The target is 16S rRNA aminocarboxypropyltransferase from Thermoplasma volcanium.

Target sequence: MTGIYYLYLRQDDPKKATMRKLERFGLAKRVDIKGVGLKLVLTPYADIFLSREDAVLYEKYGLCVIEGSWNKIDSIKSLKFRIERRLPALLAANPVNYGKIGILSSVEATAAALYIIGYWDTAYALLSKFSWGLNFIKLNENPLNEYSTADRSEIKKIEESYFG

Starting minibinder sequence: MSLEYGIYVAQYMIDNVEPTEAALILLSMIKEKIQEAKAKGEVPEAVVPQLDRLEELIEKVKEEGKLKNDLPQ

Backbone model:
């Protein structure tokens, strides 16, 4: 059965450690770099957009997000994963980055991916652990619904229609 | 950003959460989008007063949010 994982690169700010909170509820599991394997990794540096077509990869290998303290571009950019995808633009609803385009908390990124590939109930369940979490879906309802019904080739056009 | 989605986002932000600096920047972009659409005649004249009201609310939120973000916490 598919699972939700996170690669932990150390996060000192508990407000930003959203996947660790989910792990305490049994909704996510930490992995190290060797444990990533064929999991579908969300990274902003991937060349390929996440799309509904990726549901098969999620179902087979699971979903992995990266959660870490800052350590900006070099830490994340130098990592290469066997299967990696980029989310299209969405608005952050978490209190640290509220209103920023494309700078999502780890739980928001996880929920967006699940929503886009058709696992809406799972996305809601993760977000419900945060008082601000369901606002993410409400704020992004229109682009999320359009991303979730589009082929991969159409994702960029949808993104531009909302955020370009 | 599309005009229709921008109006939705602005209404949501005004109603639901205290704006951050990023939210204030986004609200400014939306206000400019509304002004452009009105100038180009891309909005029915019947809805112009409602958009004028929304622009006023955006500006009030921007002024209040800017003051809050400048204060030490």
């Amino acid at each position: 059965m598919t699972g939700i994982y996170y690669l932990y690169l150390r996060q000192d700010d508990p407000k930003k450690a959203t996947m660790r909170k989910l792990e305490r509820f049994g909704l996510a599991k930490r992995v190290d770099i060797k444990g990533v394997g064929l999991k579908l990794v969300l990274t902003p540096y991937a060349d390929i957009f996440l799309s509904r077509e990726d549901a098969v990869l999620y179902e087979k290998y699971g979903l992995c997000v990266i959660e870490g303290s800052w350590n900006k571009i070099d830490s994340i950019k130098s990592l290469k994963f066997r299967i990696e995808r980029r989310l299209p633009a969405l608005l952050a609803a978490n209190p640290v980055n509220y209103g920023k385009i494309g700078i999502l908390s780890s739980v928001e990124a996880t929920a967006a991916a699940l929503y886009i590939i058709g696992y809406w109930d799972t996305a809601y369940a993760l977000l419900s652990k945060f008082s601000w979490g369901l606002n993410f879906i409400k704020l992004n309802e229109n682009p999320l619904n359009e991303y979730s019904t589009a082929d991969r080739s159409e994702i960029k056009k949808i993104e531009e229609s909302y955020f370009g | 950003m599309s005009l229709e989605y921008g109006i939705y986002v602005a209404q949501y932000m005004i109603d639901n959460v205290e704006p951050t600096e990023a939210a204030l920047i986004l609200l400014s972009m939306i206000k400019e989008k509304i002004q452009e659409a009105k100038a180009k005649g891309e909005v029915p004249e019947a809805v112009v007063p409602q958009l004028d009201r929304l622009e006023e609310l955006i500006e009030k939120v921007k002024e209040e949010g800017k003051l809050k973000n400048d204060l030490p916490q």

Nothing here has been measured in a lab: the structures and the effects on binding are all a model's predictions.

## Mutant 1: valine and histidine

What does p.Tyr5Val/p.Ala22His do to the starting design, our first reference? The mutant is predicted to bind far more weakly. In the reference, binder Tyr5 on helix 1 hydrogen-bonds to the backbone of target Leu139 and lies against Asn142, Pro143, Tyr162 and Phe163. Binder Ala22, on helix 2, meets target Lys100. Valine is probably too small to replace the ring, but the mutant cannot be placed reliably, and either mutation could be responsible.

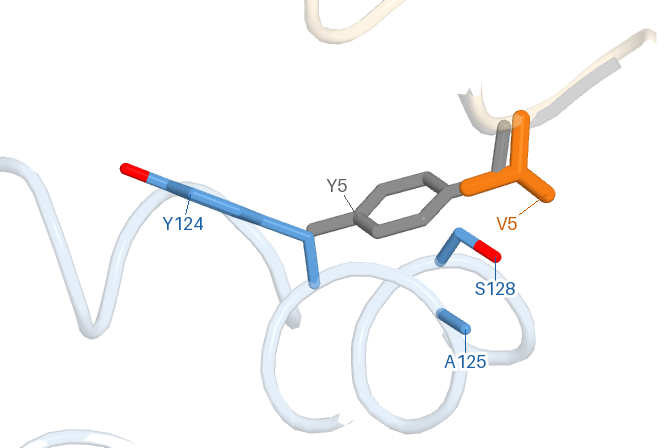
p.Tyr5Val, with the old binder overlaid on the new pose: old side chain gray, new one orange, and target Tyr124, Ala125 and Ser128 blue. The close-ups each come from a single predicted structure, whose polar contacts are dashed; the discussion ignores those that don't recur across predictions.

## Mutant 2: a hydroxyl and a charge

How does p.Tyr5Phe/p.Asp70Asn fare? It is predicted to bind more tightly and becomes the reference. Binder Phe5 gives up the hydrogen bond and the contact with target Asn142, keeps Pro143, Tyr162 and Phe163, and adds Leu91. Binder Tyr8 also settles against target Leu139. A plain ring may suit this largely nonpolar patch, though a contribution from binder Asn70, which makes no lasting contact, cannot be excluded.

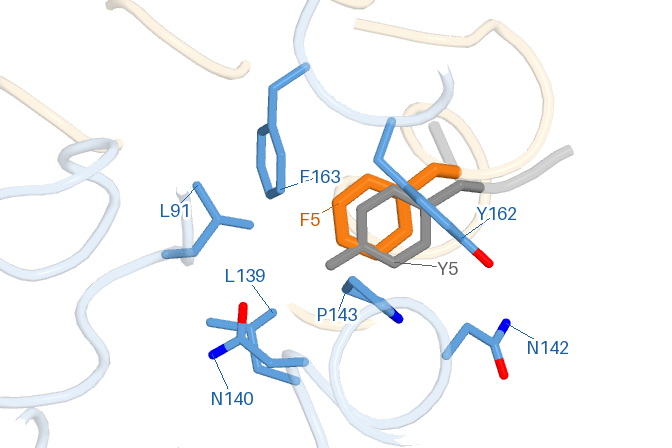
p.Tyr5Phe among target Leu91, Leu139, Asn142, Pro143, Tyr162 and Phe163.

## Mutant 3: two helices and a loop

What follows from p.Phe5Val/p.Thr20Glu/p.Leu26Phe? This binder is predicted to bind much more weakly, and its position on the target is uncertain. In the reference, binder Thr20 hydrogen-bonds to the backbone of target Tyr98, and binder Leu26 rests on target Gly99. Both could be disturbed, and valine again removes the ring at position 5.

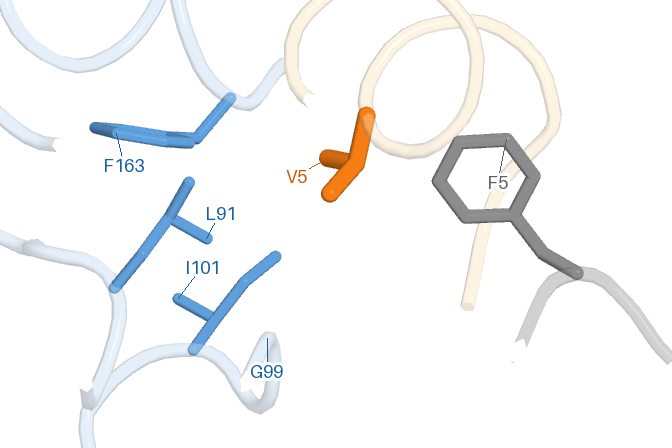
p.Phe5Val with target Leu91, Gly99, Ile101 and Phe163, the old binder overlaid on the new pose.

## Mutant 4: isoleucine, leucine and aspartate

Does p.Val9Ile/p.Tyr12Leu/p.Glu18Asp change the picture? Yes, it is predicted to bind far more weakly, with no dependable structure of the complex. The reference's Val9 sits against target Leu91 and Leu139, while its Tyr12 covers target Asn135, Lys138 and Leu139 and hydrogen-bonds to Asn135. Binder Glu18 only grazes target Tyr98, so the helix 1 mutations seem the likelier causes.

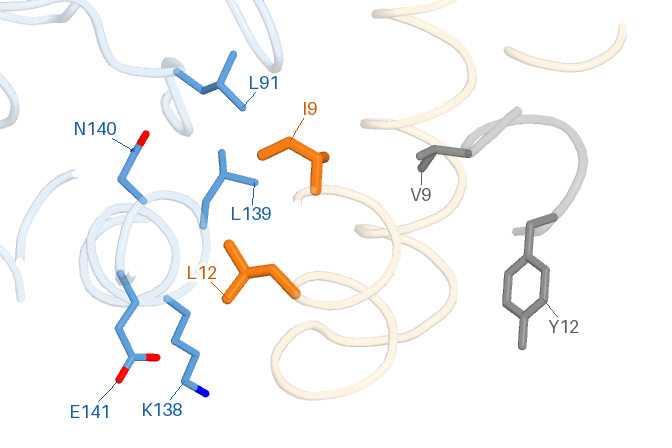
p.Val9Ile/p.Tyr12Leu near target Leu91, Lys138 and Leu139, the old binder overlaid on the new pose.

## Mutant 5: an isoleucine and two amides

Where does p.Tyr8Ile/p.Tyr12Gln/p.Ala22Asn leave the binder? It is predicted to bind much more weakly than the reference. Binder Tyr8 normally touches target Leu139 and hydrogen-bonds to the backbone of Lys138. Removing its ring along with that of binder Tyr12 may uncover the target's leucine, but the modelled complex is too uncertain to confirm this.

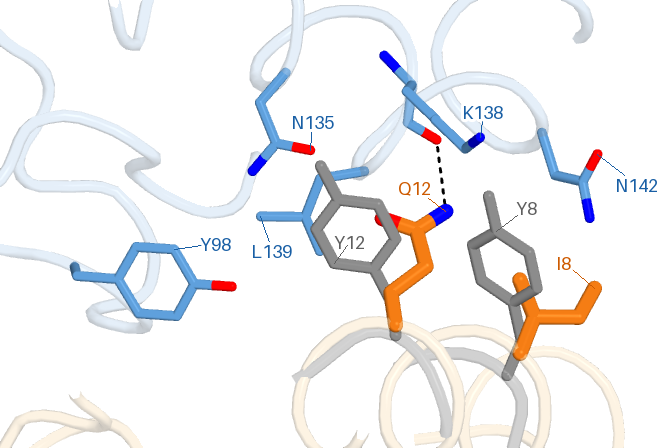
p.Tyr8Ile/p.Tyr12Gln beside target Asn135, Lys138 and Leu139.

## Mutant 6: lysine, phenylalanine and aspartate

And p.Tyr8Lys/p.Tyr12Phe/p.Glu18Asp? This one is predicted to bind slightly more weakly. Binder Lys8 loses the tyrosine's contacts and just brushes target Asn142, while binder Asp18 stays marginal. Binder Phe12 still covers target Asn135, Lys138 and Leu139, without the hydrogen bond. The small penalty suggests that the ring at position 12 matters more than its hydroxyl.

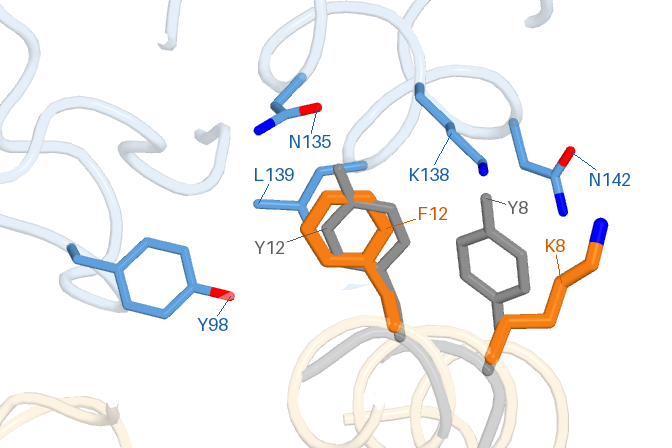
p.Tyr8Lys/p.Tyr12Phe with target Asn135, Lys138, Leu139 and Asn142.

## Mutant 7: methionine and two leucines

What comes of p.Tyr8Met/p.Val9Leu/p.Ala22Leu? The combination is predicted to bind far more weakly, and no trustworthy arrangement emerges. All the new side chains are nonpolar, so greasiness alone seems insufficient. Leucine may fit poorly where binder Val9 meets target Leu91 and Leu139, though its effect is not isolated.

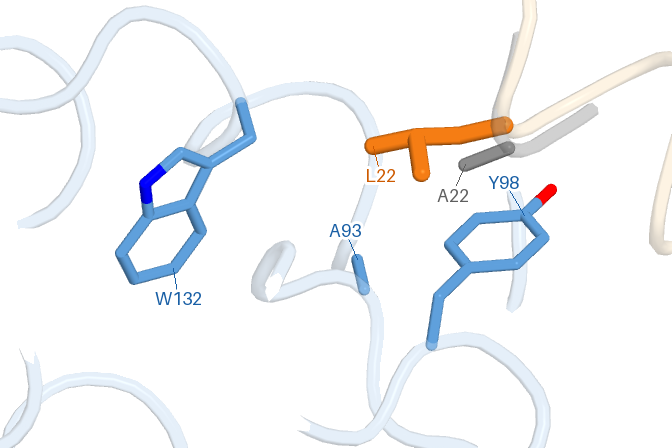
p.Ala22Leu with target Ala93, Tyr98 and Trp132, the old binder overlaid on the new pose.

## Mutant 8: charges in the loops

How does binding respond to p.Ser2Asp/p.Ile14Leu/p.Glu18Lys? The mutant is predicted to bind more weakly. Binder Asp2 keeps serine's hydrogen bond to target Tyr162, which runs between backbones and needs no particular side chain. Binder position 14 stays out of steady contact, and position 18 loses its faint touch on target Tyr98. These small shifts do not explain the decline.

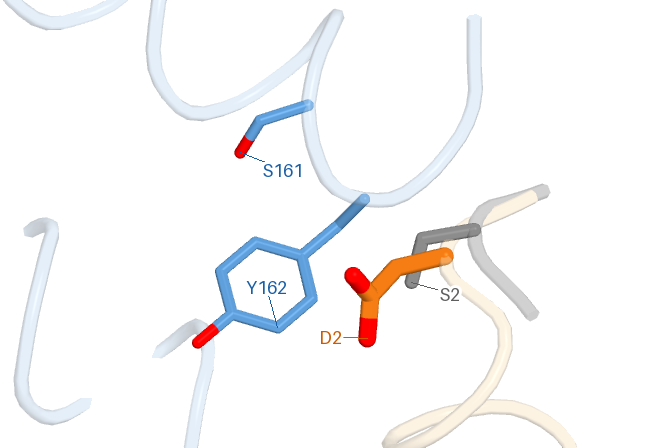
p.Ser2Asp next to target Ser161 and Tyr162.

## Mutant 9: tyrosine and threonine

What happens with p.Phe5Tyr/p.Tyr12Thr? The pair is predicted to bind more weakly, and its placement is unreliable. Tyr5 forms a defined interface in the starting binder, which casts suspicion on Thr12, probably too short to span target Asn135, Lys138 and Leu139. Restoring the hydroxyl at binder position 5 may cost something too.

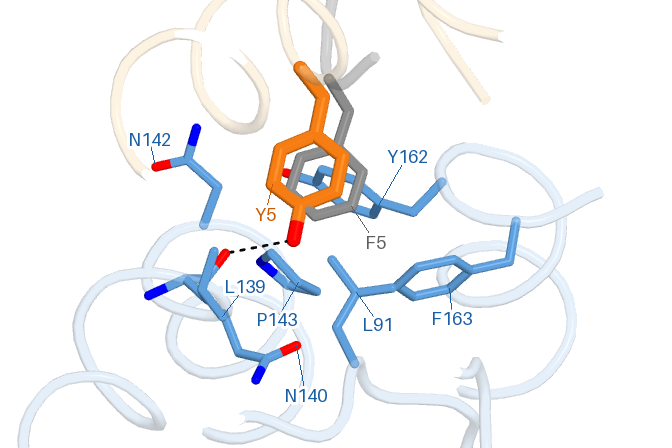
p.Phe5Tyr among target Leu91, Leu139, Pro143, Tyr162 and Phe163.

## Mutant 10: basic residues on helix 1

What is the effect of p.Phe5Arg/p.Tyr8Lys/p.Val9Ile? The resulting binder is predicted to bind far more weakly, with no credible pose to inspect. Lys8 also appears in mutant 6, where the loss is slight. That points toward binder Ile9 or Arg5, the latter bringing a charge to a position that faces target Leu91 and Phe163 in the reference.

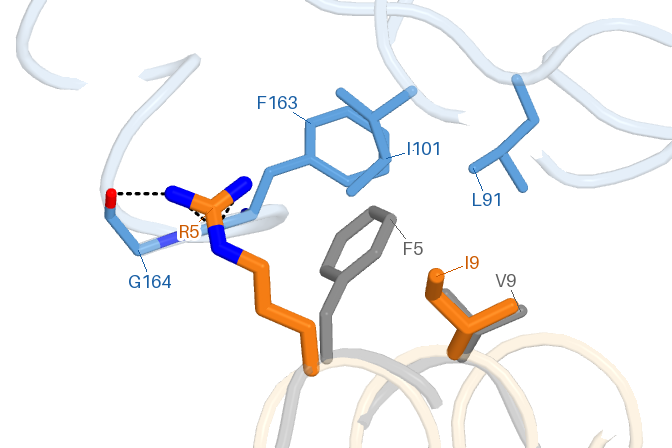
p.Phe5Arg/p.Val9Ile with target Leu91, Ile101 and Phe163, the old binder overlaid on the new pose.

## Mutant 11: two methionines and a ring

How about p.Phe5Met/p.Val9Met/p.Asn16Phe? It is predicted to bind much more weakly, and its contacts cannot be read with confidence. Flexible methionines may be poor substitutes for the flat ring and compact valine that share target Leu91. Binder Asn16 has no steady partner in the reference, and the part played by its replacement is unknown.

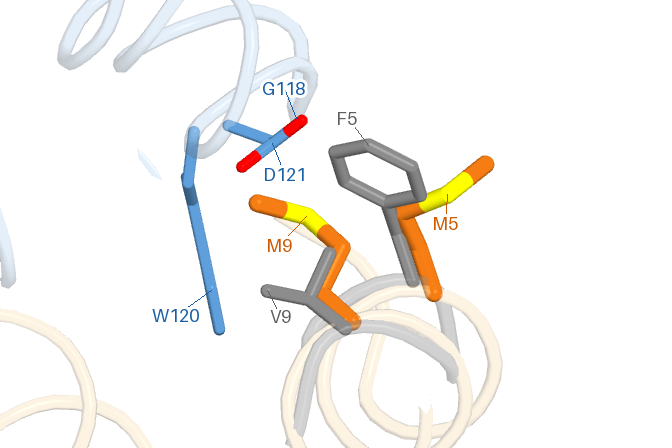
p.Phe5Met/p.Val9Met with target Gly118, Trp120 and Asp121, the old binder overlaid on the new pose.

## Mutant 12: moving the hydroxyls

What does p.Tyr8Phe/p.Tyr12Phe/p.Met13Thr bring? This mutant is predicted to bind far more tightly, and all three mutations enter the reference. Binder Phe8 stays on target Leu139, and binder Phe12 on target Asn135, Lys138 and Leu139, though both lose their hydrogen bonds. Binder Thr13 keeps methionine's contact with target Tyr98 and adds a hydrogen bond to it.

Elsewhere, binder Leu26 now reaches target Tyr98, while binder Met1, Thr20 and Ala22 let go of target Phe163, Tyr98 and Lys100, respectively. A plausible reading is that the rings mainly supply nonpolar surface and a hydroxyl is more useful at position 13, but the credit belongs to the set.

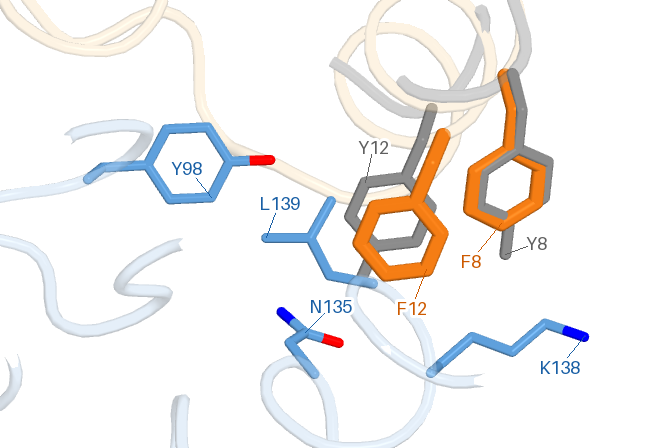
p.Tyr8Phe/p.Tyr12Phe beside target Tyr98, Asn135, Lys138 and Leu139.

## Mutant 13: more negative charge

Does p.Ala22Glu/p.Lys33Met/p.Gln50Glu make a difference? Hardly: it is predicted to bind about as tightly as the reference, which stays in place. Like the alanine before it, binder Glu22 skims target Pro95 and Tyr98, and it now brushes Val96 too. Binder positions 33 and 50 have no stable contact before or after, which may be why they tolerate a change in charge.

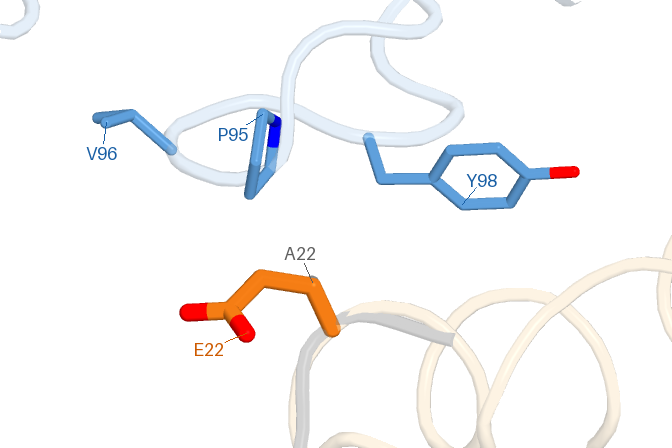
p.Ala22Glu near target Pro95, Val96 and Tyr98.

## Mutant 14: alanines in and out

How does p.Phe5Ala/p.Ala22Asp/p.Ala23Val compare? It is predicted to bind far more weakly. Where binder Phe5 engages target Leu91, Pro143, Tyr162 and Phe163, alanine scarcely reaches Tyr162. Binder Asp22 remains peripheral, and binder Leu26 leaves target Gly99. Binder Val23 does press closer to target Tyr98, and binder Ser2 gains a hydrogen bond to the backbone of target Ser161, but these apparently cannot make up for the missing ring.

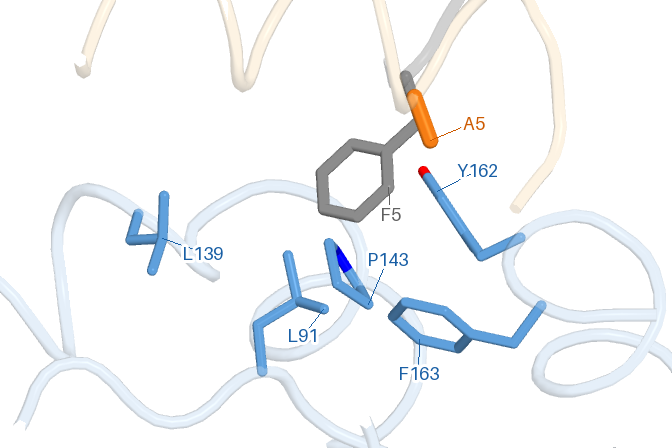
p.Phe5Ala with target Leu91, Leu139, Pro143, Tyr162 and Phe163.

## Mutant 15: relocating a ring

What should we expect from p.Val9Ile/p.Phe12Leu/p.Val17Phe? The trio is predicted to bind much more weakly. Binder Ile9 keeps valine's partners, but Leu12 no longer reaches target Asn135, and binder Phe8 comes off target Leu139. Binder Phe17 picks up target Asn135 alongside Tyr98, and binder Ala22 closes in on that tyrosine. New contacts there seem not to compensate for a disturbed fit along helix 1.

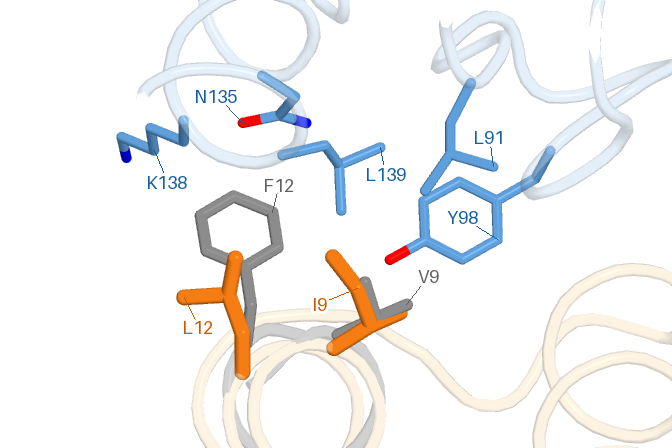
p.Val9Ile/p.Phe12Leu among target Leu91, Tyr98, Asn135, Lys138 and Leu139.

## Mutant 16: one mutation per helix

Where does p.Gly6Ala/p.Met29Lys/p.Val48Ile land? It is predicted to bind slightly more tightly and takes over as the reference. None of these binder positions touches the target consistently, before or after, so contacts offer no explanation. Alanine favors helices more than glycine does and might steady helix 1 beside Phe5, but that is conjecture.

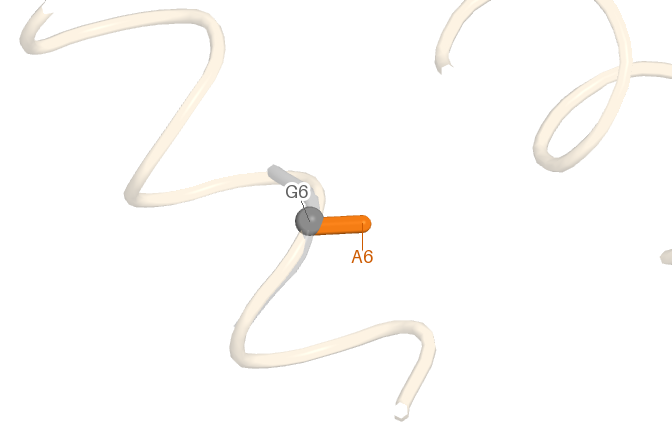
p.Gly6Ala, with no target residue near enough to draw.

## Mutant 17: aliphatic for aromatic

What results from p.Phe5Met/p.Phe12Val? This version is predicted to bind more weakly. Binder Met5 holds target Pro143, Tyr162 and Phe163 but misses Leu91, and binder Val12 falls short of target Asn135. Binder Phe8 and Val9 both lose target Leu139, although binder Asn16 gains a hydrogen bond to target Lys138. The two rings may therefore help seat the residues between them.

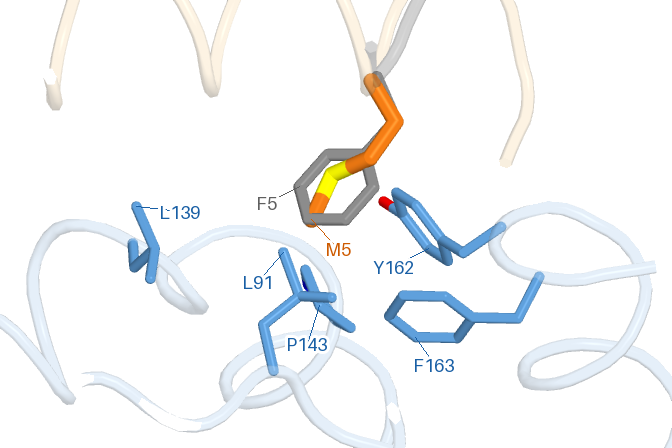
p.Phe5Met beside target Leu91, Leu139, Pro143, Tyr162 and Phe163.

## Mutant 18: moving a positive charge

How does the binder take p.Phe5Arg/p.Lys62Ile? It is predicted to bind far more weakly. Binder Arg5 hydrogen-bonds to the backbone of target Leu139 and lies along Pro143 and Tyr162, but abandons Leu91 and Phe163. Binder Met1, Ser2 and Phe8 also lose their holds on target Leu91, Tyr162 and Leu139, respectively. Since binder position 62 makes no steady contact, the likelier cause is arginine's charge in a nonpolar site.

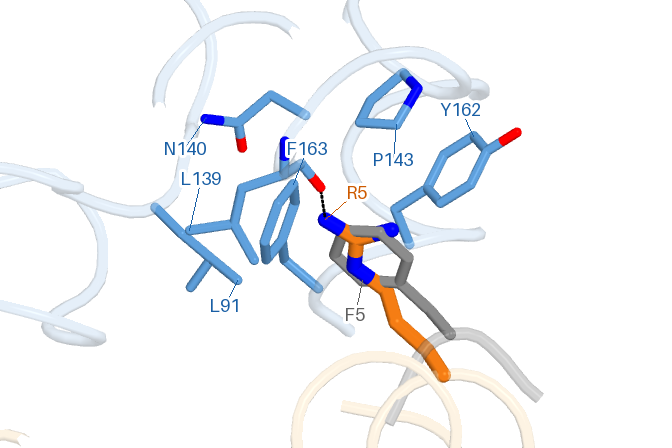
p.Phe5Arg among target Leu91, Leu139, Pro143, Tyr162 and Phe163.

## What this target wants

The best design overall is mutant 16: MSLEFAIFVAQFTIDNVEPTEAALILLSKIKEKIQEAKAKGEVPEAVIPQLDRLEELIEKVKEEGKLKNNLPQ

It carries p.Tyr5Phe/p.Gly6Ala/p.Tyr8Phe/p.Tyr12Phe/p.Met13Thr/p.Met29Lys/p.Val48Ile/p.Asp70Asn. Its interface is modelled with confidence, and it is predicted to bind far more tightly than the starting design.

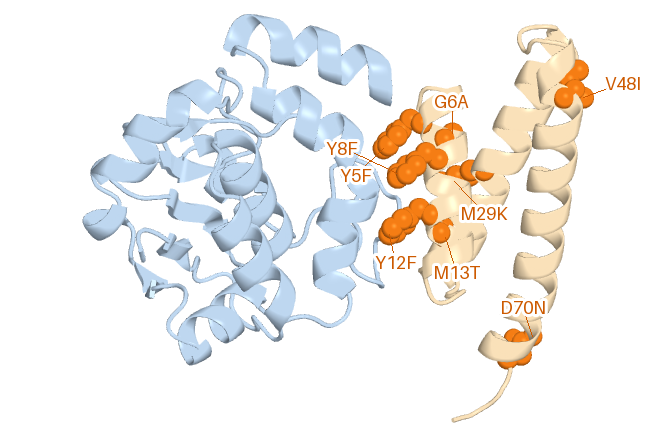
The whole final complex, with the target pale blue, the binder pale orange and the side chains that differ from the start as orange spheres.

The predictions favor a nonpolar, aromatic face on binder helix 1. Position 5 does best as phenylalanine, against target Leu91, Pro143, Tyr162 and Phe163. Binder position 12 also favors a ring, spanning target Asn135, Lys138 and Leu139. Between them, binder Phe8 and a compact Val9 cover target Leu139, with position 8 seemingly the more forgiving. None of these rings appears to need a hydroxyl.

Target Tyr98 provides another anchor, where the favored design offers a hydrogen bond from Thr13 and nonpolar contacts from Val17, Ala23 and Leu26.

The predictions argue against small, flexible or charged residues at binder position 5, nonaromatic ones at 12, and larger replacements for Val9. Every mutant with such a change is predicted to bind more weakly, although each carries other mutations too, so these preferences are inferred from recurring patterns.